# Redesigning a minibinder for a SleB domain cell wall hydrolase

The target is a cell wall hydrolase SleB domain-containing protein: MGQDRDVDVLARTLWGEARGEGAAGMVAVGWTIRNRAAKPSWWGRDIVSVCQAPYQFSCWNKSDPNYPYLSGAKQIPAGEYLRAREASLAVISGSQPDPTGGATHYYATTMAKPPAWAAQAKRTATIGRHVFFRDVP

The starting design is an 86-residue minibinder: NYTEDEVDELIQEFLKAVEEGEATDEKAMQEIADKIYEKTGVKITVRYDPKKALFDFLLTLPDGRRYKLILQPGFHGGAPARLEIN

In silico complex, binder last:
Amino acid sequence: MGQDRDVDVLARTLWGEARGEGAAGMVAVGWTIRNRAAKPSWWGRDIVSVCQAPYQFSCWNKSDPNYPYLSGAKQIPAGEYLRAREASLAVISGSQPDPTGGATHYYATTMAKPPAWAAQAKRTATIGRHVFFRDVP
Amino acid sequence: NYTEDEVDELIQEFLKAVEEGEATDEKAMQEIADKIYEKTGVKITVRYDPKKALFDFLLTLPDGRRYKLILQPGFHGGAPARLEIN
């Protein structure tokens, strides 16, 4: 159960991709990652593999400005890391239940046109600046 | 000609342009792909599969190597991606 690694990698992913969404937004994005890991699919088999899949989260790309913080070459400011880690723990433990209705996909509410896959999926929640979907084929 | 790292960087450049342009359909993505072709010589053919709700991007390098990228665009990690090498 490498829980410390799962918590740390998820925390860094949430910091890189969702820190501007606040605690609720980070928990929501974290649950989509957990839901992807739990489903038999091409998305990844566990938290770490979903987070670090090529082209999945840009913060894990070596050229991304956030990558040095995710790799540990630079330190995430301690308060920011603690907030992301709290969201990560809440997701992995389930102490905050899934607010996304089982979602595996989302897109930003500011997008002028929904992604094509959204028409074939079930909208389950709007949390912060994201709309969440399950049942994507 | 192209190293694995250079292919990866080109794929990331393409995906970033798709995100920044908010390209959500085949036509919009193909327009971005065509600009990449003009710049790099790498051909990217965009196809949407409505049954799987997936975009296929077939990359053909000038040296003849071919790659297939499968994407559901959600931007900022909102949907999965996968690279298949031919």

The site includes target loops carrying W42 and W43, Y55 and Q56, and M111 through P115. It also takes in a strand running from H105 to A108, and helical residues such as R36, A116, W117 and Q120.

All structures and outcomes here come from computational prediction, not from an assay. Each variant is built on the best design so far, the incumbent, and compared with it.

## E22Q/F57I

Does E22Q/F57I make this a better or a worse binder? A better one, by prediction, and both substitutions carry forward. In a binder loop, Q22 keeps the glutamate's hydrogen bond to the backbone of target A112 and adds packing against M111. A neutral amide may sit more comfortably beside methionine than a charge does. Binder position 57, on the second strand, has no lasting target contact before or after, but could act through the fold, so neither change earns sole credit.

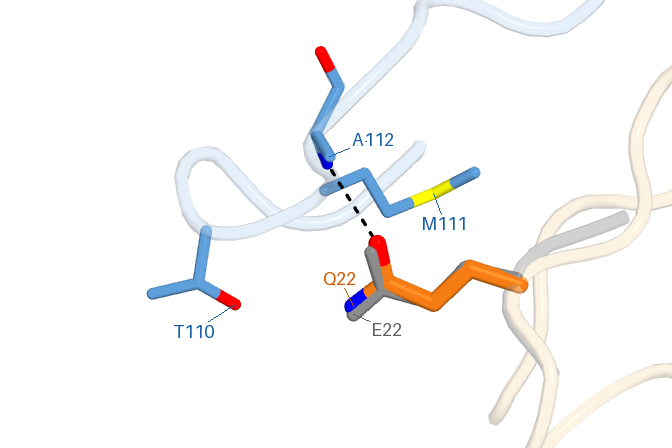
E22Q beside target T110, M111 and A112, with the old side chain gray, the new one orange and target residues blue. Here and below, any dashes link polar atoms that lie close in one sampled model; the description keeps to bonds found in a majority of the models.

## I11V

What is the verdict on I11V? It is predicted to be beneficial, and the variant becomes the incumbent. This residue in the binder's first helix rests against target Y55 as either isoleucine or valine. Valine keeps the branched, nonpolar shape with one carbon fewer, but the contacts do not explain the gain.

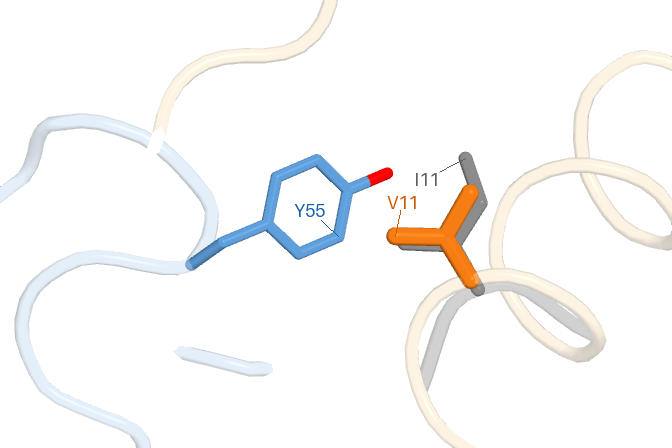
I11V next to target Y55.

## I70F/P73L

Is I70F/P73L better than the incumbent, worse, or the same? Far worse, as modelled. On the binder's third strand, I70 lies against target W42, a contact the bulkier phenylalanine fails to hold. Loop residue 73 keeps its backbone hydrogen bond to target W117, though losing proline may loosen the loop. Farther away, the salt bridge between binder D25 and target K113 also disappears.

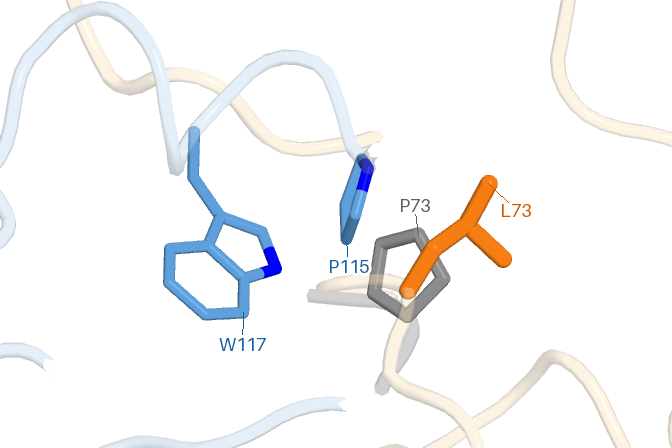
P73L with target P115 and W117.

## K51S/G77F

Would K51S/G77F make the binder better? Probably, yes: the predicted gain is large, and both substitutions stay. Binder G77 offers only a backbone hydrogen bond to target R36. F77 instead nestles against target E17, A18, E21, V29, Y106 and H130, and its backbone bonds to Y106, while its loop neighbors H76 and G78 give up their own bonds to that residue. Binder T24 and Y48 gain hydrogen bonds to the backbones of target A116 and W117, respectively.

Loop position 51 only grazes target P137 in either form. Burial of the new aromatic ring is therefore the likelier cause, although neither substitution is tested alone.

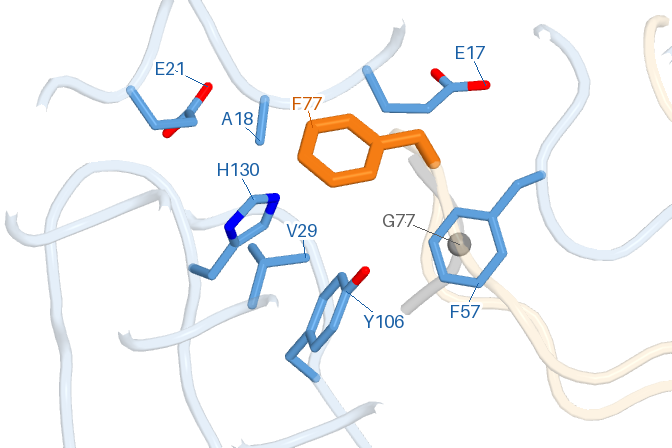
G77F among target E17, A18, E21, V29, F57, Y106 and H130.

## F55L

Does F55L give a better or a worse binder? A much worse one, according to the prediction. Binder F55, on the second strand, leans on target A116, whereas the leucine variant cannot be placed reliably on the target. Leucine is also hydrophobic, which suggests that the ring's size or flat shape matters, either at the interface or within the binder.

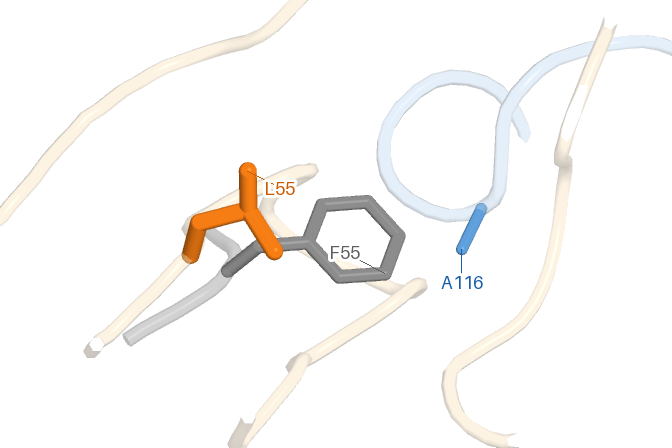
F55L near target A116, with the variant laid onto the incumbent's pose.

## Q22R/F77A

And the verdict on Q22R/F77A? Strongly detrimental in the prediction, with no trustworthy binding arrangement. Alanine removes the ring that fills the space around target V29, Y106 and H130, while arginine puts a charge where binder Q22 meets target M111. The missing ring is a plausible culprit, but the two effects cannot be separated.

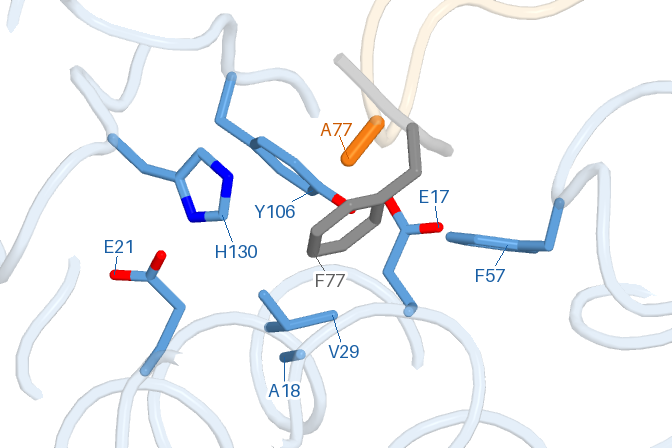
F77A with target E17, A18, E21, V29, F57, Y106 and H130.

## Y48K/P73I

Is Y48K/P73I better, worse, or the same for binding? It is computed to be far worse, and its placement is uncertain. In the incumbent, Y48 on the first strand lies against target A116, W117 and Q120, hydrogen bonding to Q120 and the W117 backbone. A flexible, charged lysine is probably a poor stand-in for that ring and hydroxyl. P73I also removes a constraint from the binder loop that bonds to W117.

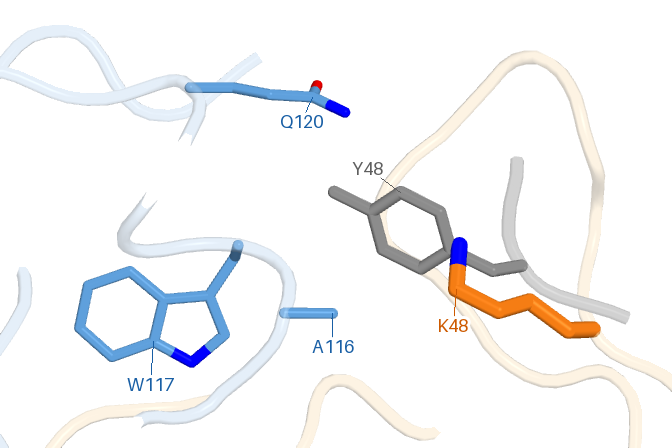
Y48K beside target A116, W117 and Q120.

## A79W/A81R

Would A79W/A81R improve the binder? Probably not; it looks far worse, and no convincing complex is predicted. Binder loop residue A79 only brushes target R36, Y55 and Q56, while A81 on the fourth strand sits against Y55. These small side chains may be what lets the backbone approach closely, leaving little room for tryptophan or arginine.

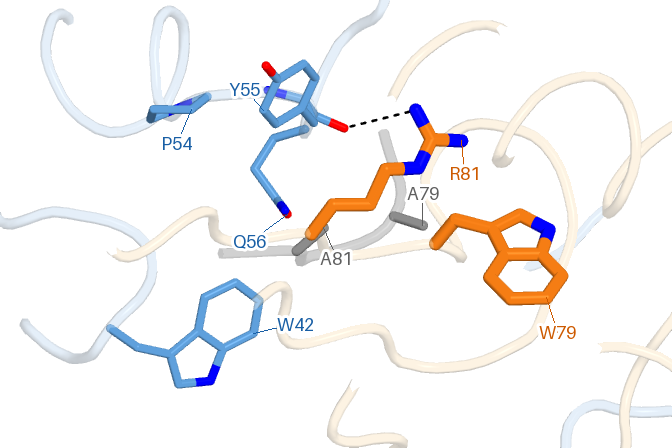
A79W and A81R with target W42, P54, Y55 and Q56.

## Y48F/F77H

Is the binder better or worse with Y48F/F77H? Much worse, by prediction. Lacking the hydroxyl, binder F48 loses the hydrogen bonds to target W117 and Q120 and retains only its packing on A116. Binder H77 makes just glancing contact with target E17 and Y106, perhaps because histidine is smaller and more polar than phenylalanine. Both positions remain aromatic, yet both shed contacts.

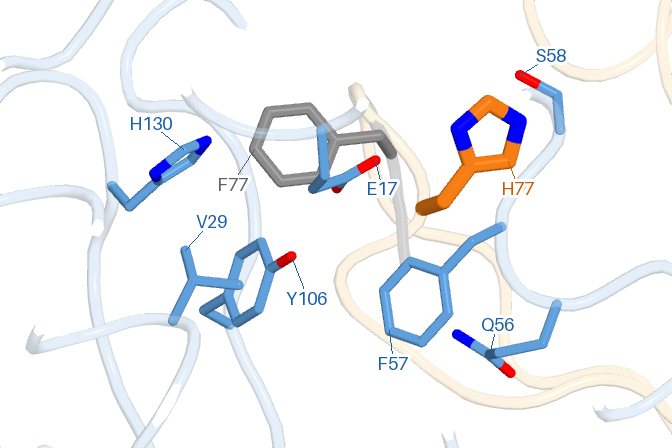
F77H among target E17, V29, Q56, F57, S58, Y106 and H130.

## R82M

What is the verdict on R82M? Highly detrimental, as computed. Binder R82, on the fourth strand, lies against target W42, and the methionine variant has no dependable pose. Arginine's flat, positive end group pairs well with a tryptophan ring, so the loss may reflect a cation–π interaction that methionine cannot supply.

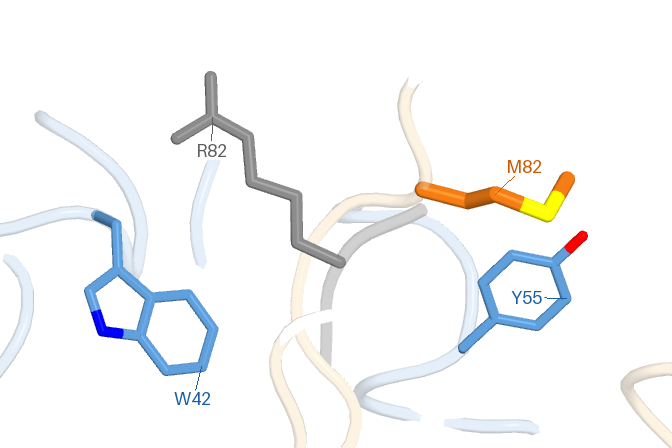
R82M near target W42 and Y55, with the variant laid onto the incumbent's pose.

## P80G/L83I

Does P80G/L83I come out better, worse, or the same? Far worse, in the prediction. Binder loop residue P80 fits against target R36, W42, W43 and H105, whereas glycine merely skims W42 and Q56 and probably makes the loop more mobile. On the binder's fourth strand, I83 fails to keep leucine's contact with target Y55. Either loss could contribute.

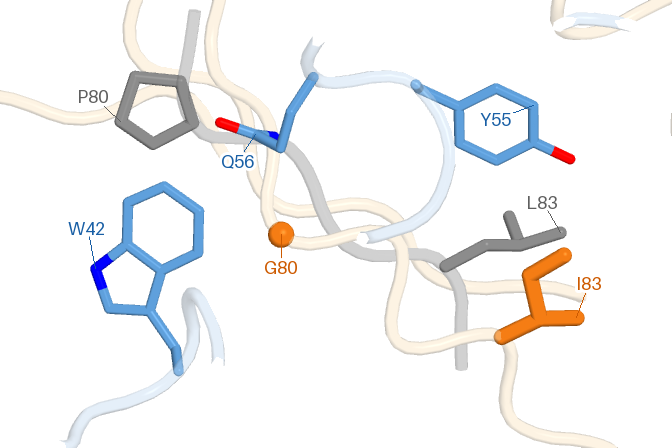
P80G and L83I with target W42, Y55 and Q56, the old binder laid onto the new pose.

## T24K/G78S

Would T24K/G78S help? Probably not; predicted binding is far worse, with no clear docking position. The incumbent's T24 nestles against target K113, P114 and P115 and bonds backbone to backbone with A116. Its G78 uses the main chain to bond to target R36 and Q56. Both loops approach the target closely, so larger side chains may crowd them.

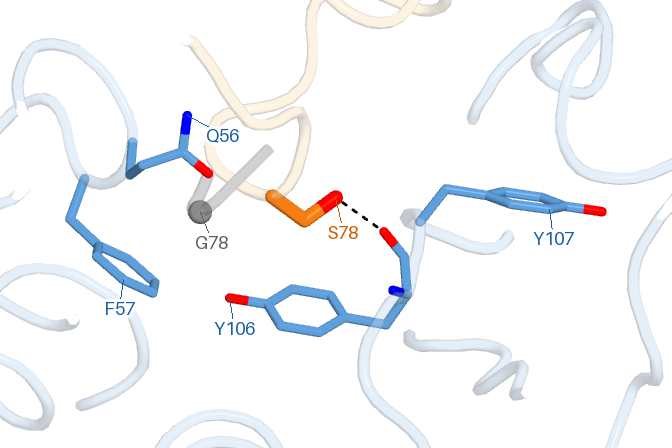
G78S beside target Q56, F57, Y106 and Y107.

## L15Y/F77V

Does L15Y/F77V yield a better or a worse binder? A far worse one is predicted, too uncertain in position to show new contacts. Valine is nonpolar but probably too short to span the target surface from E17 to H130 as binder F77 does. Tyrosine may also disturb the fit of L15, on the binder's first helix, against target Y55.

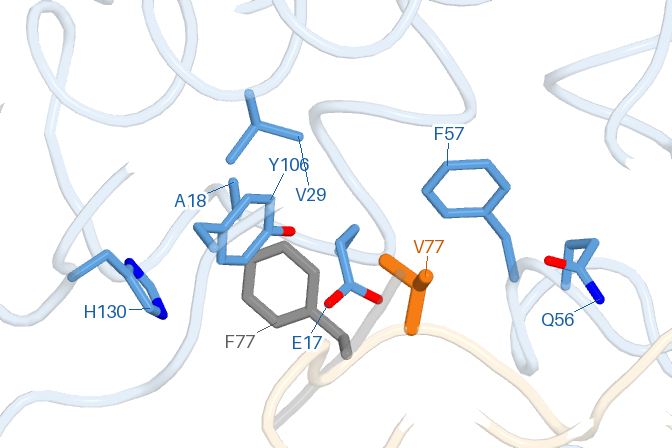
F77V with target E17, A18, V29, Q56, F57, Y106 and H130.

## F55Y

How does F55Y fare? It is predicted to be detrimental. With an added hydroxyl, the binder's ring goes from packing against target A116 to hardly reaching it. Binder T24 also loses its backbone bond to A116 and its contact with P115, and binder Y48 no longer rests on target W117. Together with F55L, this suggests a snug, nonpolar space suited to phenylalanine.

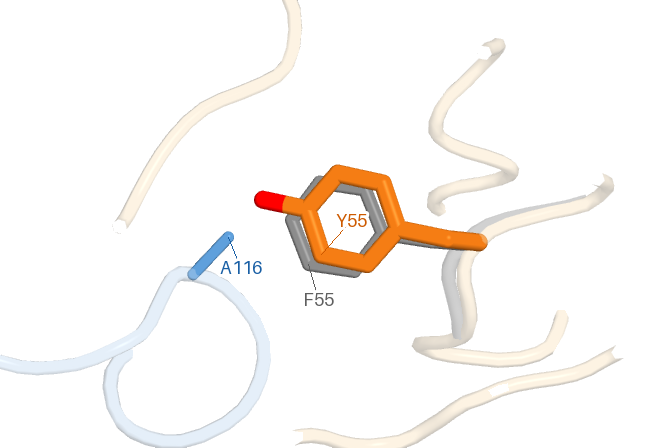
Binder substitution F55Y beside target A116.

## A53V/G74L

Is A53V/G74L better than the incumbent, worse, or the same? Much worse by computation, with no reliable complex. Binder A53, on the second strand, tucks against target W117, Q120 and P137, where a branched side chain may not fit. Binder G74 bonds backbone to backbone with target A108, possibly using a loop shape that leucine adopts poorly.

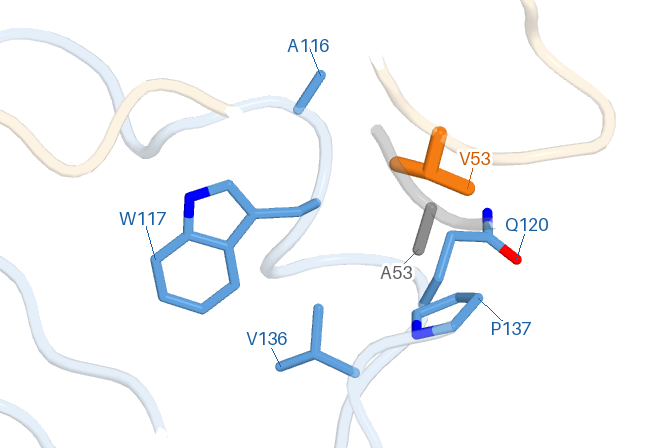
A53V among target A116, W117, Q120, V136 and P137.

## D8W/K52M

Would D8W/K52M make a better binder? Probably not; the prediction is far worse and leaves the pose unresolved. Binder D8, in the first helix, both touches and hydrogen bonds to target Y55, a role that bulky tryptophan is unlikely to reproduce. Binder loop residue K52 scarcely meets target P137, so D8W is the more obvious suspect, though K52M cannot be cleared.

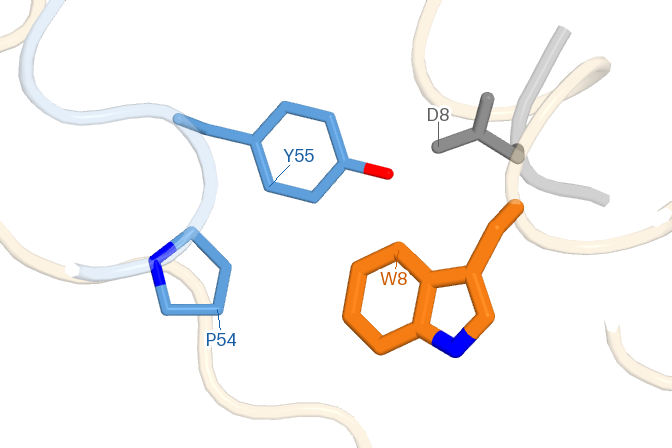
D8W next to target P54 and Y55.

## I70F/Q72I

Does I70F/Q72I leave the binder better or worse? Far worse, as modelled, without a credible placement. Binder loop residue Q72 lies against target W42, H105 and W117 and hydrogen bonds to W43 and H105, bonds that an isoleucine side chain cannot make. I70F again changes a residue that packs against target W42. Both variants containing it fare badly, but each carries another substitution.

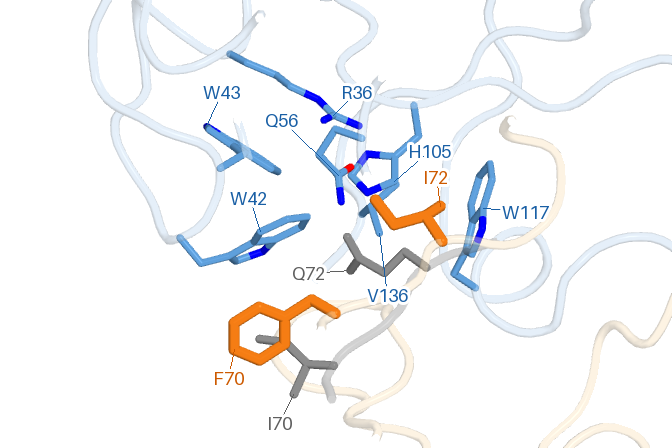
Q72I and I70F with target R36, W42, W43, Q56, H105, W117 and V136.

## The final design and what this target wants

The best design carries I11V/E22Q/K51S/F57I/G77F. It has a confidently modelled interface and is predicted to bind far better than the start.

Its sequence is: NYTEDEVDELVQEFLKAVEEGQATDEKAMQEIADKIYEKTGVKITVRYDPSKALFDILLTLPDGRRYKLILQPGFHFGAPARLEIN

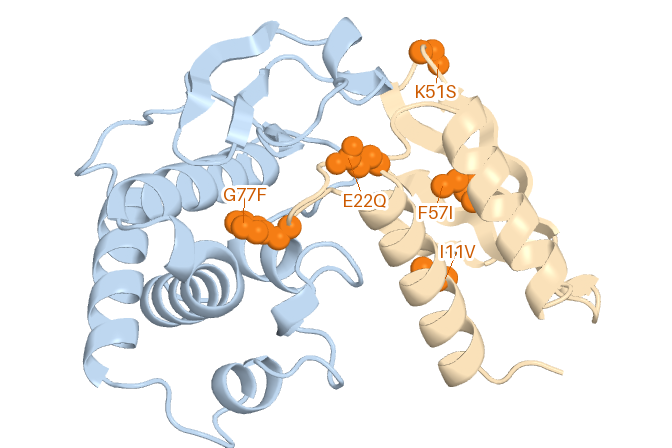
The final complex, with the target pale blue, the binder pale orange and side chains that differ from the start as orange spheres.

The predictions favor a closely fitted binder loop from Q72 to P80. Phenylalanine at 77 fills the patch around target V29, Y106 and H130, glutamine at 72 supplies hydrogen bonds among aromatic residues, and proline at 80 meets target W42 and W43. Glycines at 74 and 78 bond directly to the target backbone.

Around that loop, the favored binder presents Y48, a small A53 and F55 to the target helix bearing A116, W117 and Q120, with T24 and a neutral Q22 along the preceding target loop. Binder I70 and R82 rest on target W42. Target Y55 is surrounded by the binder's nonpolar V11, L15, A81 and L83, with a hydrogen bond from D8.

The predictions argue against shrinking the ring at 77 or making it polar, enlarging the close-fitting alanines and glycines, replacing prolines 73 and 80, and removing hydrogen-bonding groups at 8, 48 and 72. Those lessons are inferred from paired substitutions. The most direct evidence comes from single ones, where the predictions prefer valine to isoleucine at 11, phenylalanine to leucine or tyrosine at 55, and arginine to methionine at 82.